# A minibinder against bacterial 4-hydroxybenzoyl-CoA thioesterase

Target thioesterase: MKEGHKMTPHLHKVQYYETDQMQIVHHSNYIRWFEEARTHLLDEMGFGYHEMEAAGILIPVLSVQADYKSMVRFGESVQIEISVGVFTGVKMTLHYSVVDAESGEVRAVGESAHAFLDKENYRPLSLKRRHKELYALFLNLKQQSDNEEKGAL

Starting binder, 83 residues: MAWLERLFEENLDPILRRKVRELREKYGDDWFANLSAEQLASVLRELLEELDDDDPDKESFVNMYATANGVDDVEDVYEELLQ

The predicted pose of the binder on its target:
């Protein structure tokens, strides 16, 4: 990802199996949408599944949380916006905003924390030492996220 | 963070695994988090001195420490713990 390039949000159309008998999205599905947004982010960065596997790096989830603002129902579409909070090269936090694709209403927000592991031995690694190109890409994305946060205030 | 720490411990050499077990018995399961920064640095420095200079476990311990403690710049941790 070149410096200054703005990432696009992930679009998700709510499926019947994600809902309860009232056609309301079960709260657990937001966690899956966060993962889909991370996959989308990595793909746009040029470091999707194939590239990460070739680099020998895993990015496991240490924790995840969500705050639900309003209900989402079957047949609705949402955009999952993602930004970088903390990035140190050994740890990263991501922030999520689930936005109704039609109205623009924020339906939920969330956060996840991640580490970086060696795929073969599961030892924690430093991106700065292990993969400087990927380190620079995440650092760029963090700078974009920080700039957007200031602009939104 | 406990599951990441356990996974890390399972992949250590037997000598290091024994030493980490001793630390866990002395300071508890969350010893990375339960010690003060000064105590933890002292314990880690002593543990790491028993490793060869090029042992990949040295970097792994520093990275685990930095991850657990939310360090802003990992290179500062390397300098402090591996000098």
């Amino acid at each position: 990802m070149k410096e200054g390039h703005k990432m696009t949000p992930h679009l998700h159309k709510v499926q019947y199996y994600e809902t309860d008998q009232m056609q309301i999205v079960h709260h657990s599905n937001y966690i899956r949408w966060f993962e889909e947004a991370r996959t989308h982010l990595l793909d746009e960065m040029g470091f999707g599944y194939h590239e990460m596997e070739a680099a020998g790096i895993l990015i496991p989830v240490l924790s995840v949380q969500a705050d639900y603002k309003s209900m989402v129902r079957f047949g609705e579409s949402v955009q999952i916006e993602i930004s970088v909070g903390v990035f140190t090269g050994v740890k990263m936090t991501l922030h999520y905003s689930v936005v109704d694709a039609e109205s623009g209403e924020v339906r939920a927000v969330g956060e996840s924390a991640h580490a970086f592991l060696d795929k073969e031995n599961y030892r924690p690694l430093s991106l700065k030492r292990r993969h400087k190109e990927l380190y620079a890409l995440f650092l760029n994305l963090k700078q974009q996220s920080d700039n957007e946060e200031k602009g939104a205030l | 963070m406990a599951w990441l720490e356990r996974l890390f411990e399972e992949n250590l050499d037997p000598i290091l695994r024994r030493k980490v077990r001793e630390l866990r018995e002395k300071y508890g399961d969350d010893w990375f988090a339960n010690l003060s920064a000064e105590q933890l640095a002292s314990v880690l420095r002593e543990l790491l001195e028993e490793l060869d200079d090029d042992d990949p476990d040295k970097e792994s311990f520093v990275n685990m420490y930095a991850t657990a403690n939310g360090v802003d710049d990992v290179e500062d941790v390397y300098e402090e713990l591996l000098q």

The site on the target consisted largely of loops. It offered hydrophobic surface at Pro60, Leu62, Val90, Leu117, Tyr122, Pro124 and Leu125, and positive charge at Lys91, Arg123, Lys128 and Arg129. The binder met it with helices 1, 4 and 5. All structures and effects on binding described here were computed rather than measured. Each design was made by mutating the binder in the best design so far, and was compared with that parent.

## Helices 1 and 5 and the loop after helix 4

Leu4Met/Glu75Asn/Tyr78Ala ranked far lower than the starting design. Binder Leu4 had rested against target Leu62 and Leu117, while binder Glu75 and Tyr78 had engaged target Arg129 through a salt bridge and packing, respectively. The variant could not be placed reliably on the target, and the loss could not be assigned to any one mutation.

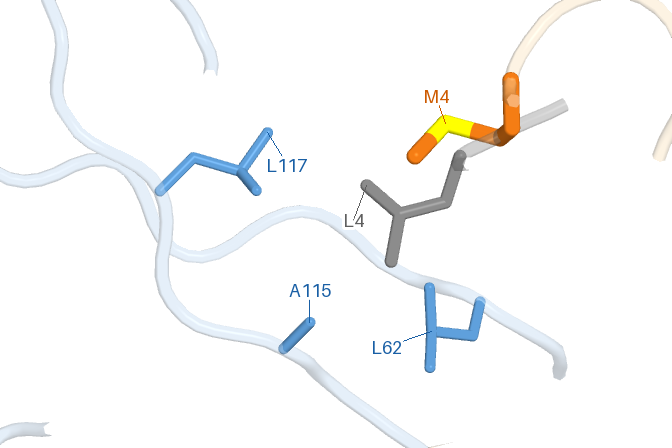
Leu4Met, laid onto the earlier design's pose, with the old side chain gray, the new one orange and target Leu62, Ala115 and Leu117 blue. The close-ups each come from a single predicted structure, whose polar contacts are dashed; only those that persist from model to model count as bonds in the text.

Gly70Asp was predicted to improve binding. The glycine, in a binder loop, had made no consistent contact, whereas aspartate formed a salt bridge with target Lys91. This pairing of charges probably outweighed the accompanying loss of packing between binder Glu75 and target Lys128. The mutation was carried forward.

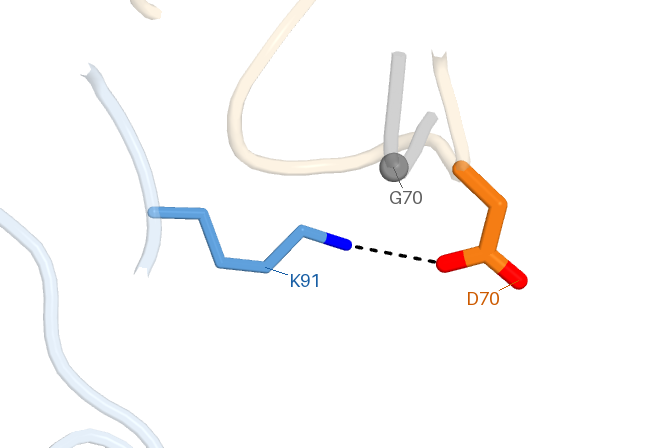
Gly70Asp with target Lys91.

## Along the target from Tyr122 to Arg129

Asn63Asp was computed to be strongly unfavorable. On binder helix 4, the asparagine had nestled among target Val90, Pro124 and Leu125 and hydrogen-bonded to the Pro124 backbone. The variant had no dependable binding mode. Aspartate has nearly the same shape but cannot donate a hydrogen bond from its side chain, so it probably suited the proline's carbonyl poorly.

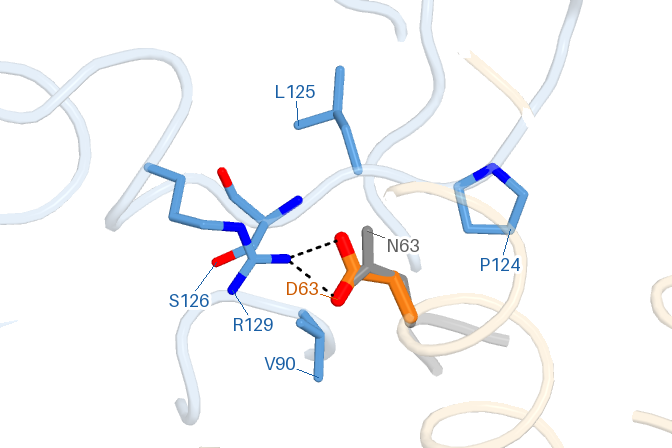
Asn63Asp with target Val90, Pro124, Leu125, Ser126 and Arg129.

Ser60Asp was predicted to impair binding severely. The binder's serine had lain against target Arg123, and with aspartate the arrangement of the complex became uncertain. An acid beside an arginine can look attractive, but this position may have lacked room for a larger, charged group.

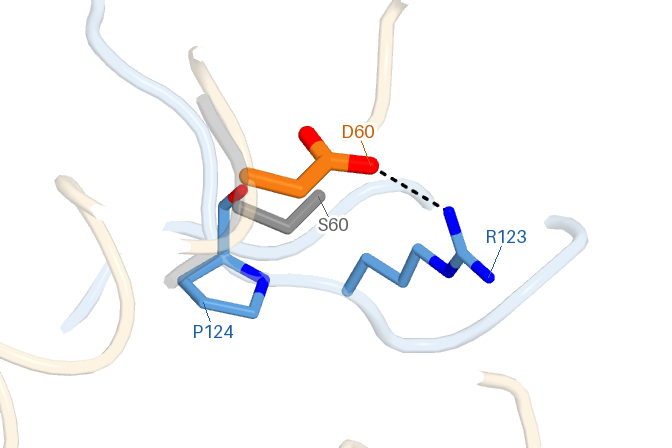
Ser60Asp with target Arg123 and Pro124.

With Tyr78Ser, the design ranked far lower. The tyrosine on binder helix 5 had packed against target Arg129, and serine hydrogen-bonded to that residue instead. The new bond apparently could not replace the broad surface that an aromatic ring offers an arginine.

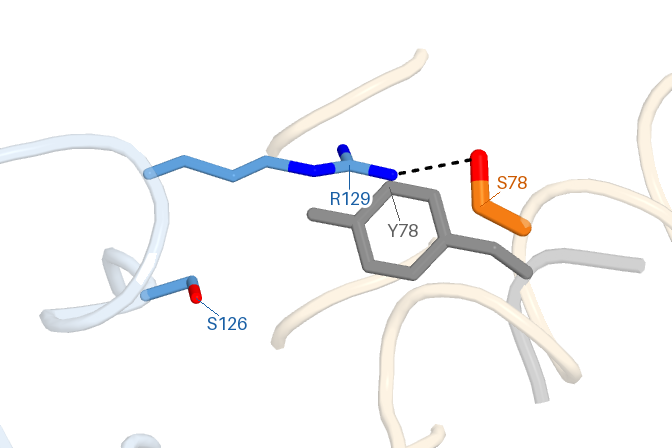
Tyr78Ser with target Ser126 and Arg129.

Asn11Pro was predicted to be very harmful. Binder Asn11, at the end of helix 1, had made a backbone hydrogen bond with target Arg123. No reliable complex emerged for the variant. Proline restricts the backbone and lacks an amide hydrogen, so it may have disturbed that bond or the helix supporting it.

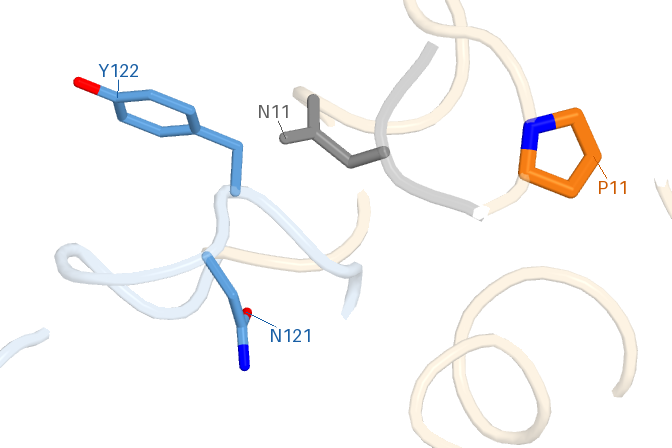
Asn11Pro, laid onto the earlier design's pose, with target Asn121 and Tyr122.

The Asn11Phe/Glu59Arg/Tyr78Phe design was predicted to bind much worse, and its position on the target was unresolved. Binder Glu59 had formed a salt bridge with target Arg129, so reversing its charge plausibly introduced repulsion. The changes at binder positions 11 and 78, which had contacted target Arg123 and Arg129, could also have contributed.

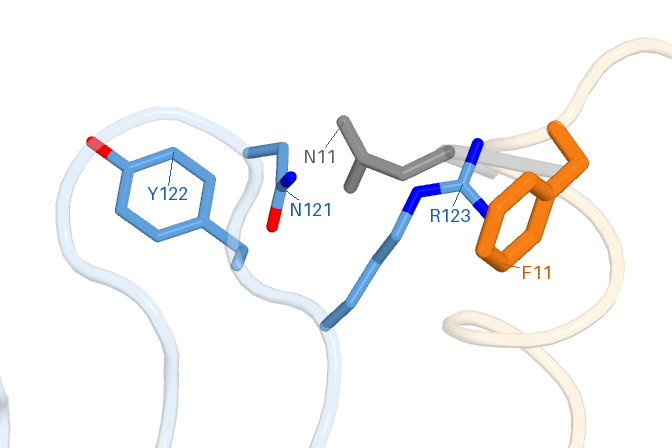
Asn11Phe, laid onto the earlier design's pose, with target Asn121, Tyr122 and Arg123.

## The target's hydrophobic surfaces

Leu4Ser ranked far below the best design so far. The binder's leucine had covered target Leu62 and Leu117, while the serine variant gave no trustworthy placement. A short polar side chain probably left these leucines uncovered, giving up the benefit of burying them away from water.

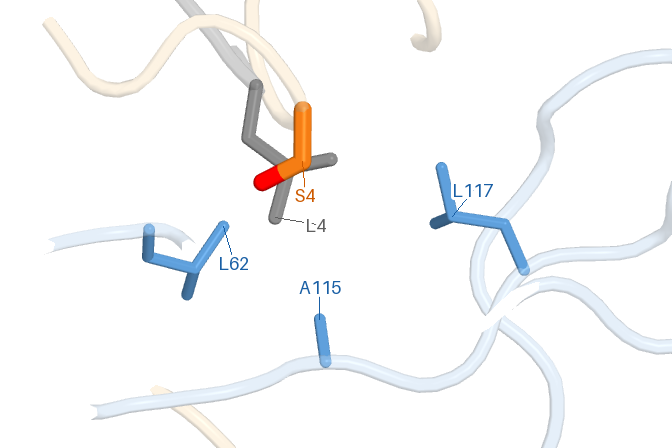
Leu4Ser with target Leu62, Ala115 and Leu117.

Leu7Met was computed to be unfavorable. Both side chains leaned on target Tyr122, and binder Glu75 even regained its contact with target Lys128, so the contacts did not explain the decline. Methionine's greater flexibility was one possible cost.

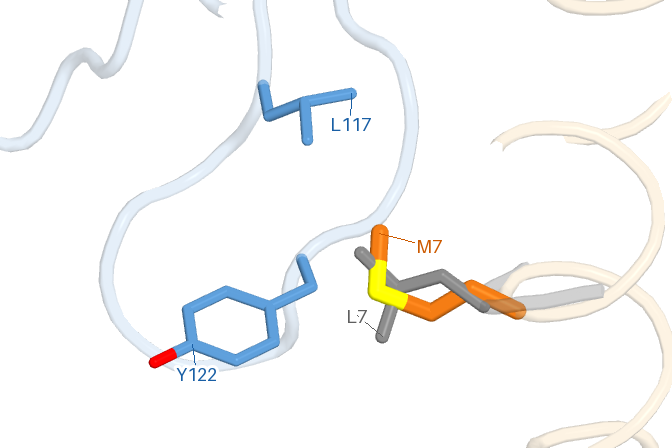
Leu7Met with target Leu117 and Tyr122.

Thr67Ile was predicted to be helpful. The threonine on binder helix 4 had hydrogen-bonded to the backbone of target Val90 and made a backbone hydrogen bond with target Lys91. Isoleucine exchanged these for packing against Val90, and binder Phe8 gained contact with target Arg123. Hydrophobic contact seemed to be worth more here than polar bonds, which must compete with water. Ile67 joined Asp70 in the best design so far.

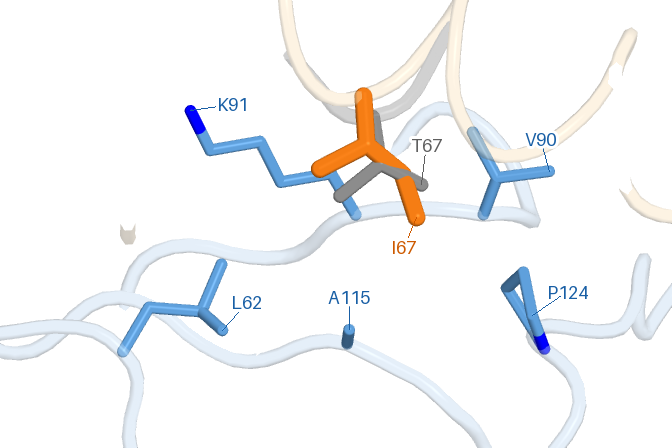
Thr67Ile with target Leu62, Val90, Lys91, Ala115 and Pro124.

## Around target Arg123 and Arg129

Leu12Met/Asn63Asp/Tyr78Val was predicted to impair binding greatly. Binder residue 12 only grazed target Arg123 before and after, and binder Pro56 gained contact with that arginine. Binder Asp63 kept the asparagine's packing and formed a salt bridge with target Arg129, but lost the hydrogen bond to target Pro124. The binder's Val78 scarcely reached Arg129. The outcome agreed with the single mutations at positions 63 and 78, although the share of each change was unknown.

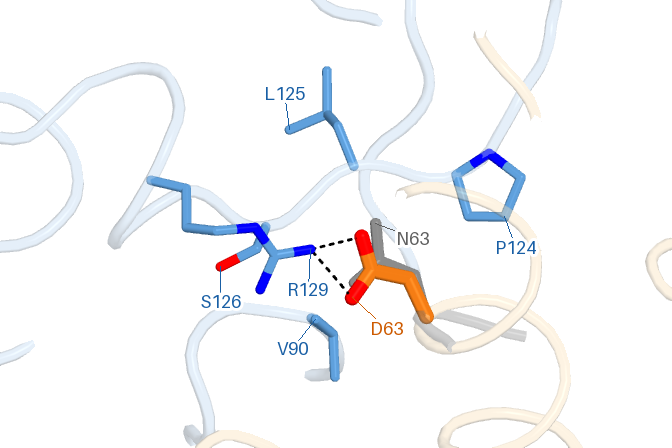
Asn63Asp in the triple mutant, with target Val90, Pro124, Leu125, Ser126 and Arg129.

Asp57Glu was predicted to be harmless, ranking about level with its parent. Either acid on the binder formed a salt bridge with target Arg123, suggesting that this pairing tolerated a little extra length. Asp57 was retained.

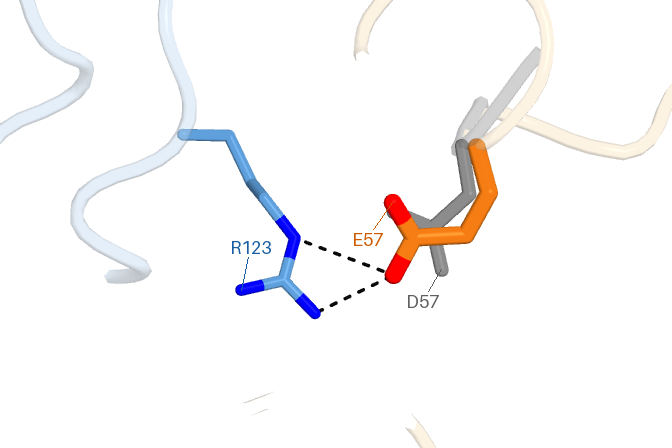
Asp57Glu with target Arg123.

For Ser60Ala/Ile67Gln/Tyr78Phe, the prediction was much worse binding. The original binder residues had packed against target Arg123, Val90 and Arg129, respectively, and the new contacts could not be established. Placing a polar amide beside Val90 may have been costly, but so may removing the hydroxyls at binder positions 60 and 78.

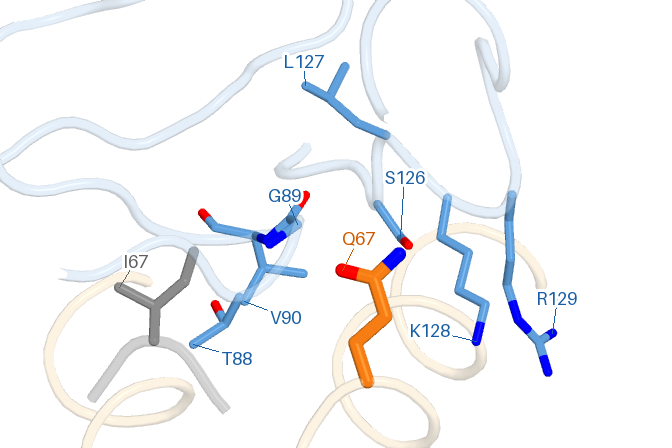
Ile67Gln, laid onto the earlier design's pose, with target residues including Thr88, Val90, Lys128 and Arg129.

## The rim of the interface and beyond

Ile15Val/Trp31Phe/Gln83Asn ranked higher. None of these binder positions contacted the target consistently, before or after. Elsewhere, binder Asn11 gained packing against target Tyr122, as did binder Glu59 against target Arg129. A subtle adjustment of the fold could have been responsible, but no individual mutation could be credited. All three were carried forward.

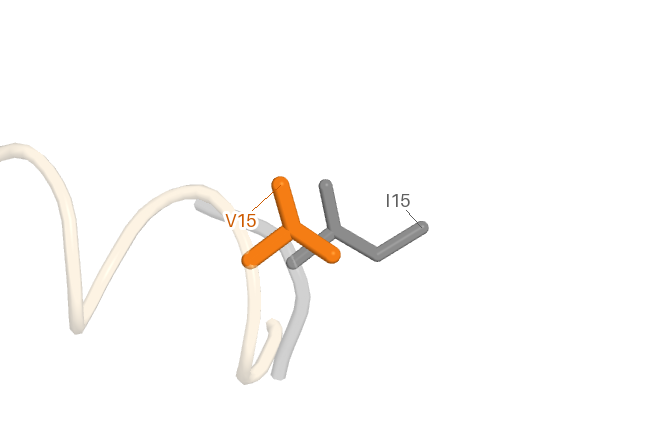
Ile15Val, with no target residue close enough to be drawn.

Ala66Val was computed to be roughly neutral. Alanine had only brushed target Val90, whereas valine packed against it. Binder Ile67 and Val74 also gained contact with target Ala115 and Thr88, respectively, and binder Asn69 made a backbone hydrogen bond with target Lys91. Meanwhile, binder Trp3 lost its hydrogen bond to the backbone of target Val61. The gains and the loss may have offset each other, and the mutation was not kept.

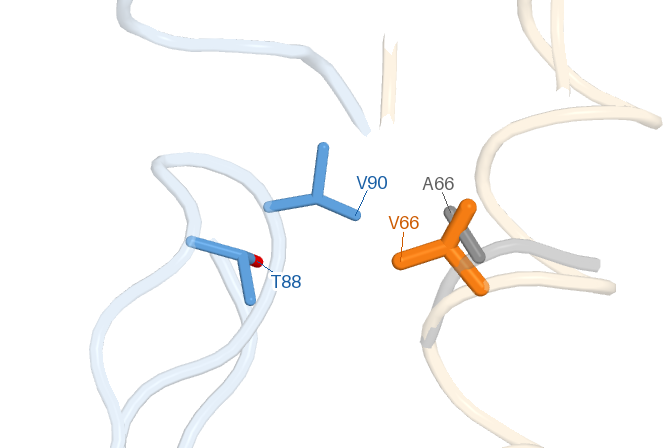
Ala66Val with target Thr88 and Val90.

The Asp13Ser design was predicted to bind far worse. Both residues, in a binder loop, made only marginal contact with target Arg123, which did little to explain so large an effect. Binder Phe8 lost its packing against that arginine, while binder Glu75 gained contact with target Lys128. The aspartate may have shaped the loop or attracted the basic site from a distance.

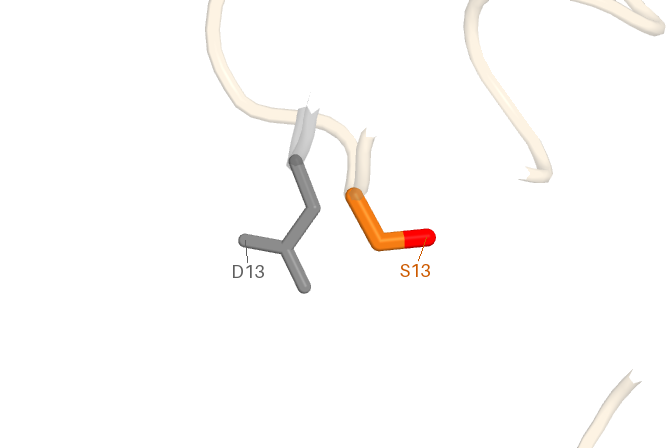
Asp13Ser, with no target residue near enough to be shown.

## The whole interface

The best design overall carried Ile15Val/Trp31Phe/Thr67Ile/Gly70Asp/Gln83Asn. It ranked far higher than the starting design, and its interface was predicted with confidence.

Final binder: MAWLERLFEENLDPVLRRKVRELREKYGDDFFANLSAEQLASVLRELLEELDDDDPDKESFVNMYAIANDVDDVEDVYEELLN

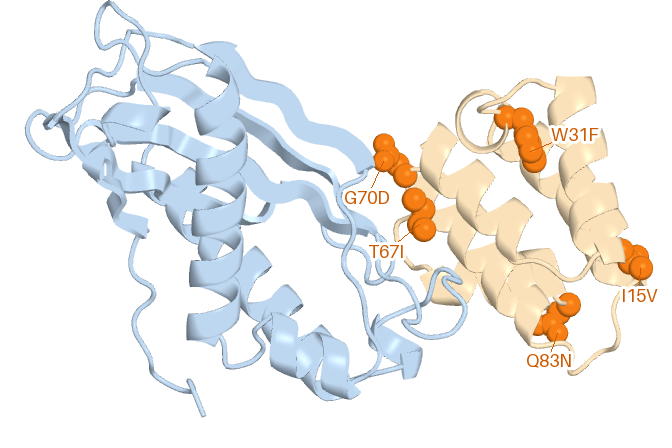
The final complex, with the target pale blue, the binder pale orange and the side chains that differ from the start as orange spheres.

The predictions favored a binder that covered the target's hydrophobic surface and paired acids with its basic residues. For packing, they preferred leucine at binder positions 4 and 7, isoleucine at 67 against target Val90, and tyrosine at 78 against target Arg129. Binder Trp3, Phe8, Met64 and Val74 also packed there but were never varied. The salt bridges came from binder Asp70 to target Lys91, from either acid at binder position 57 to target Arg123, and from binder Glu59 and Glu75 to target Arg129.

Close to the target's Arg123 and Pro124, the predictions favored keeping the binder's neutral polar Asn11, Ser60 and Asn63. They argued against aspartate at 60 or 63 despite the positive charge nearby, and against proline at 11, methionine at 7, and serine in place of binder Leu4, Asp13 or Tyr78.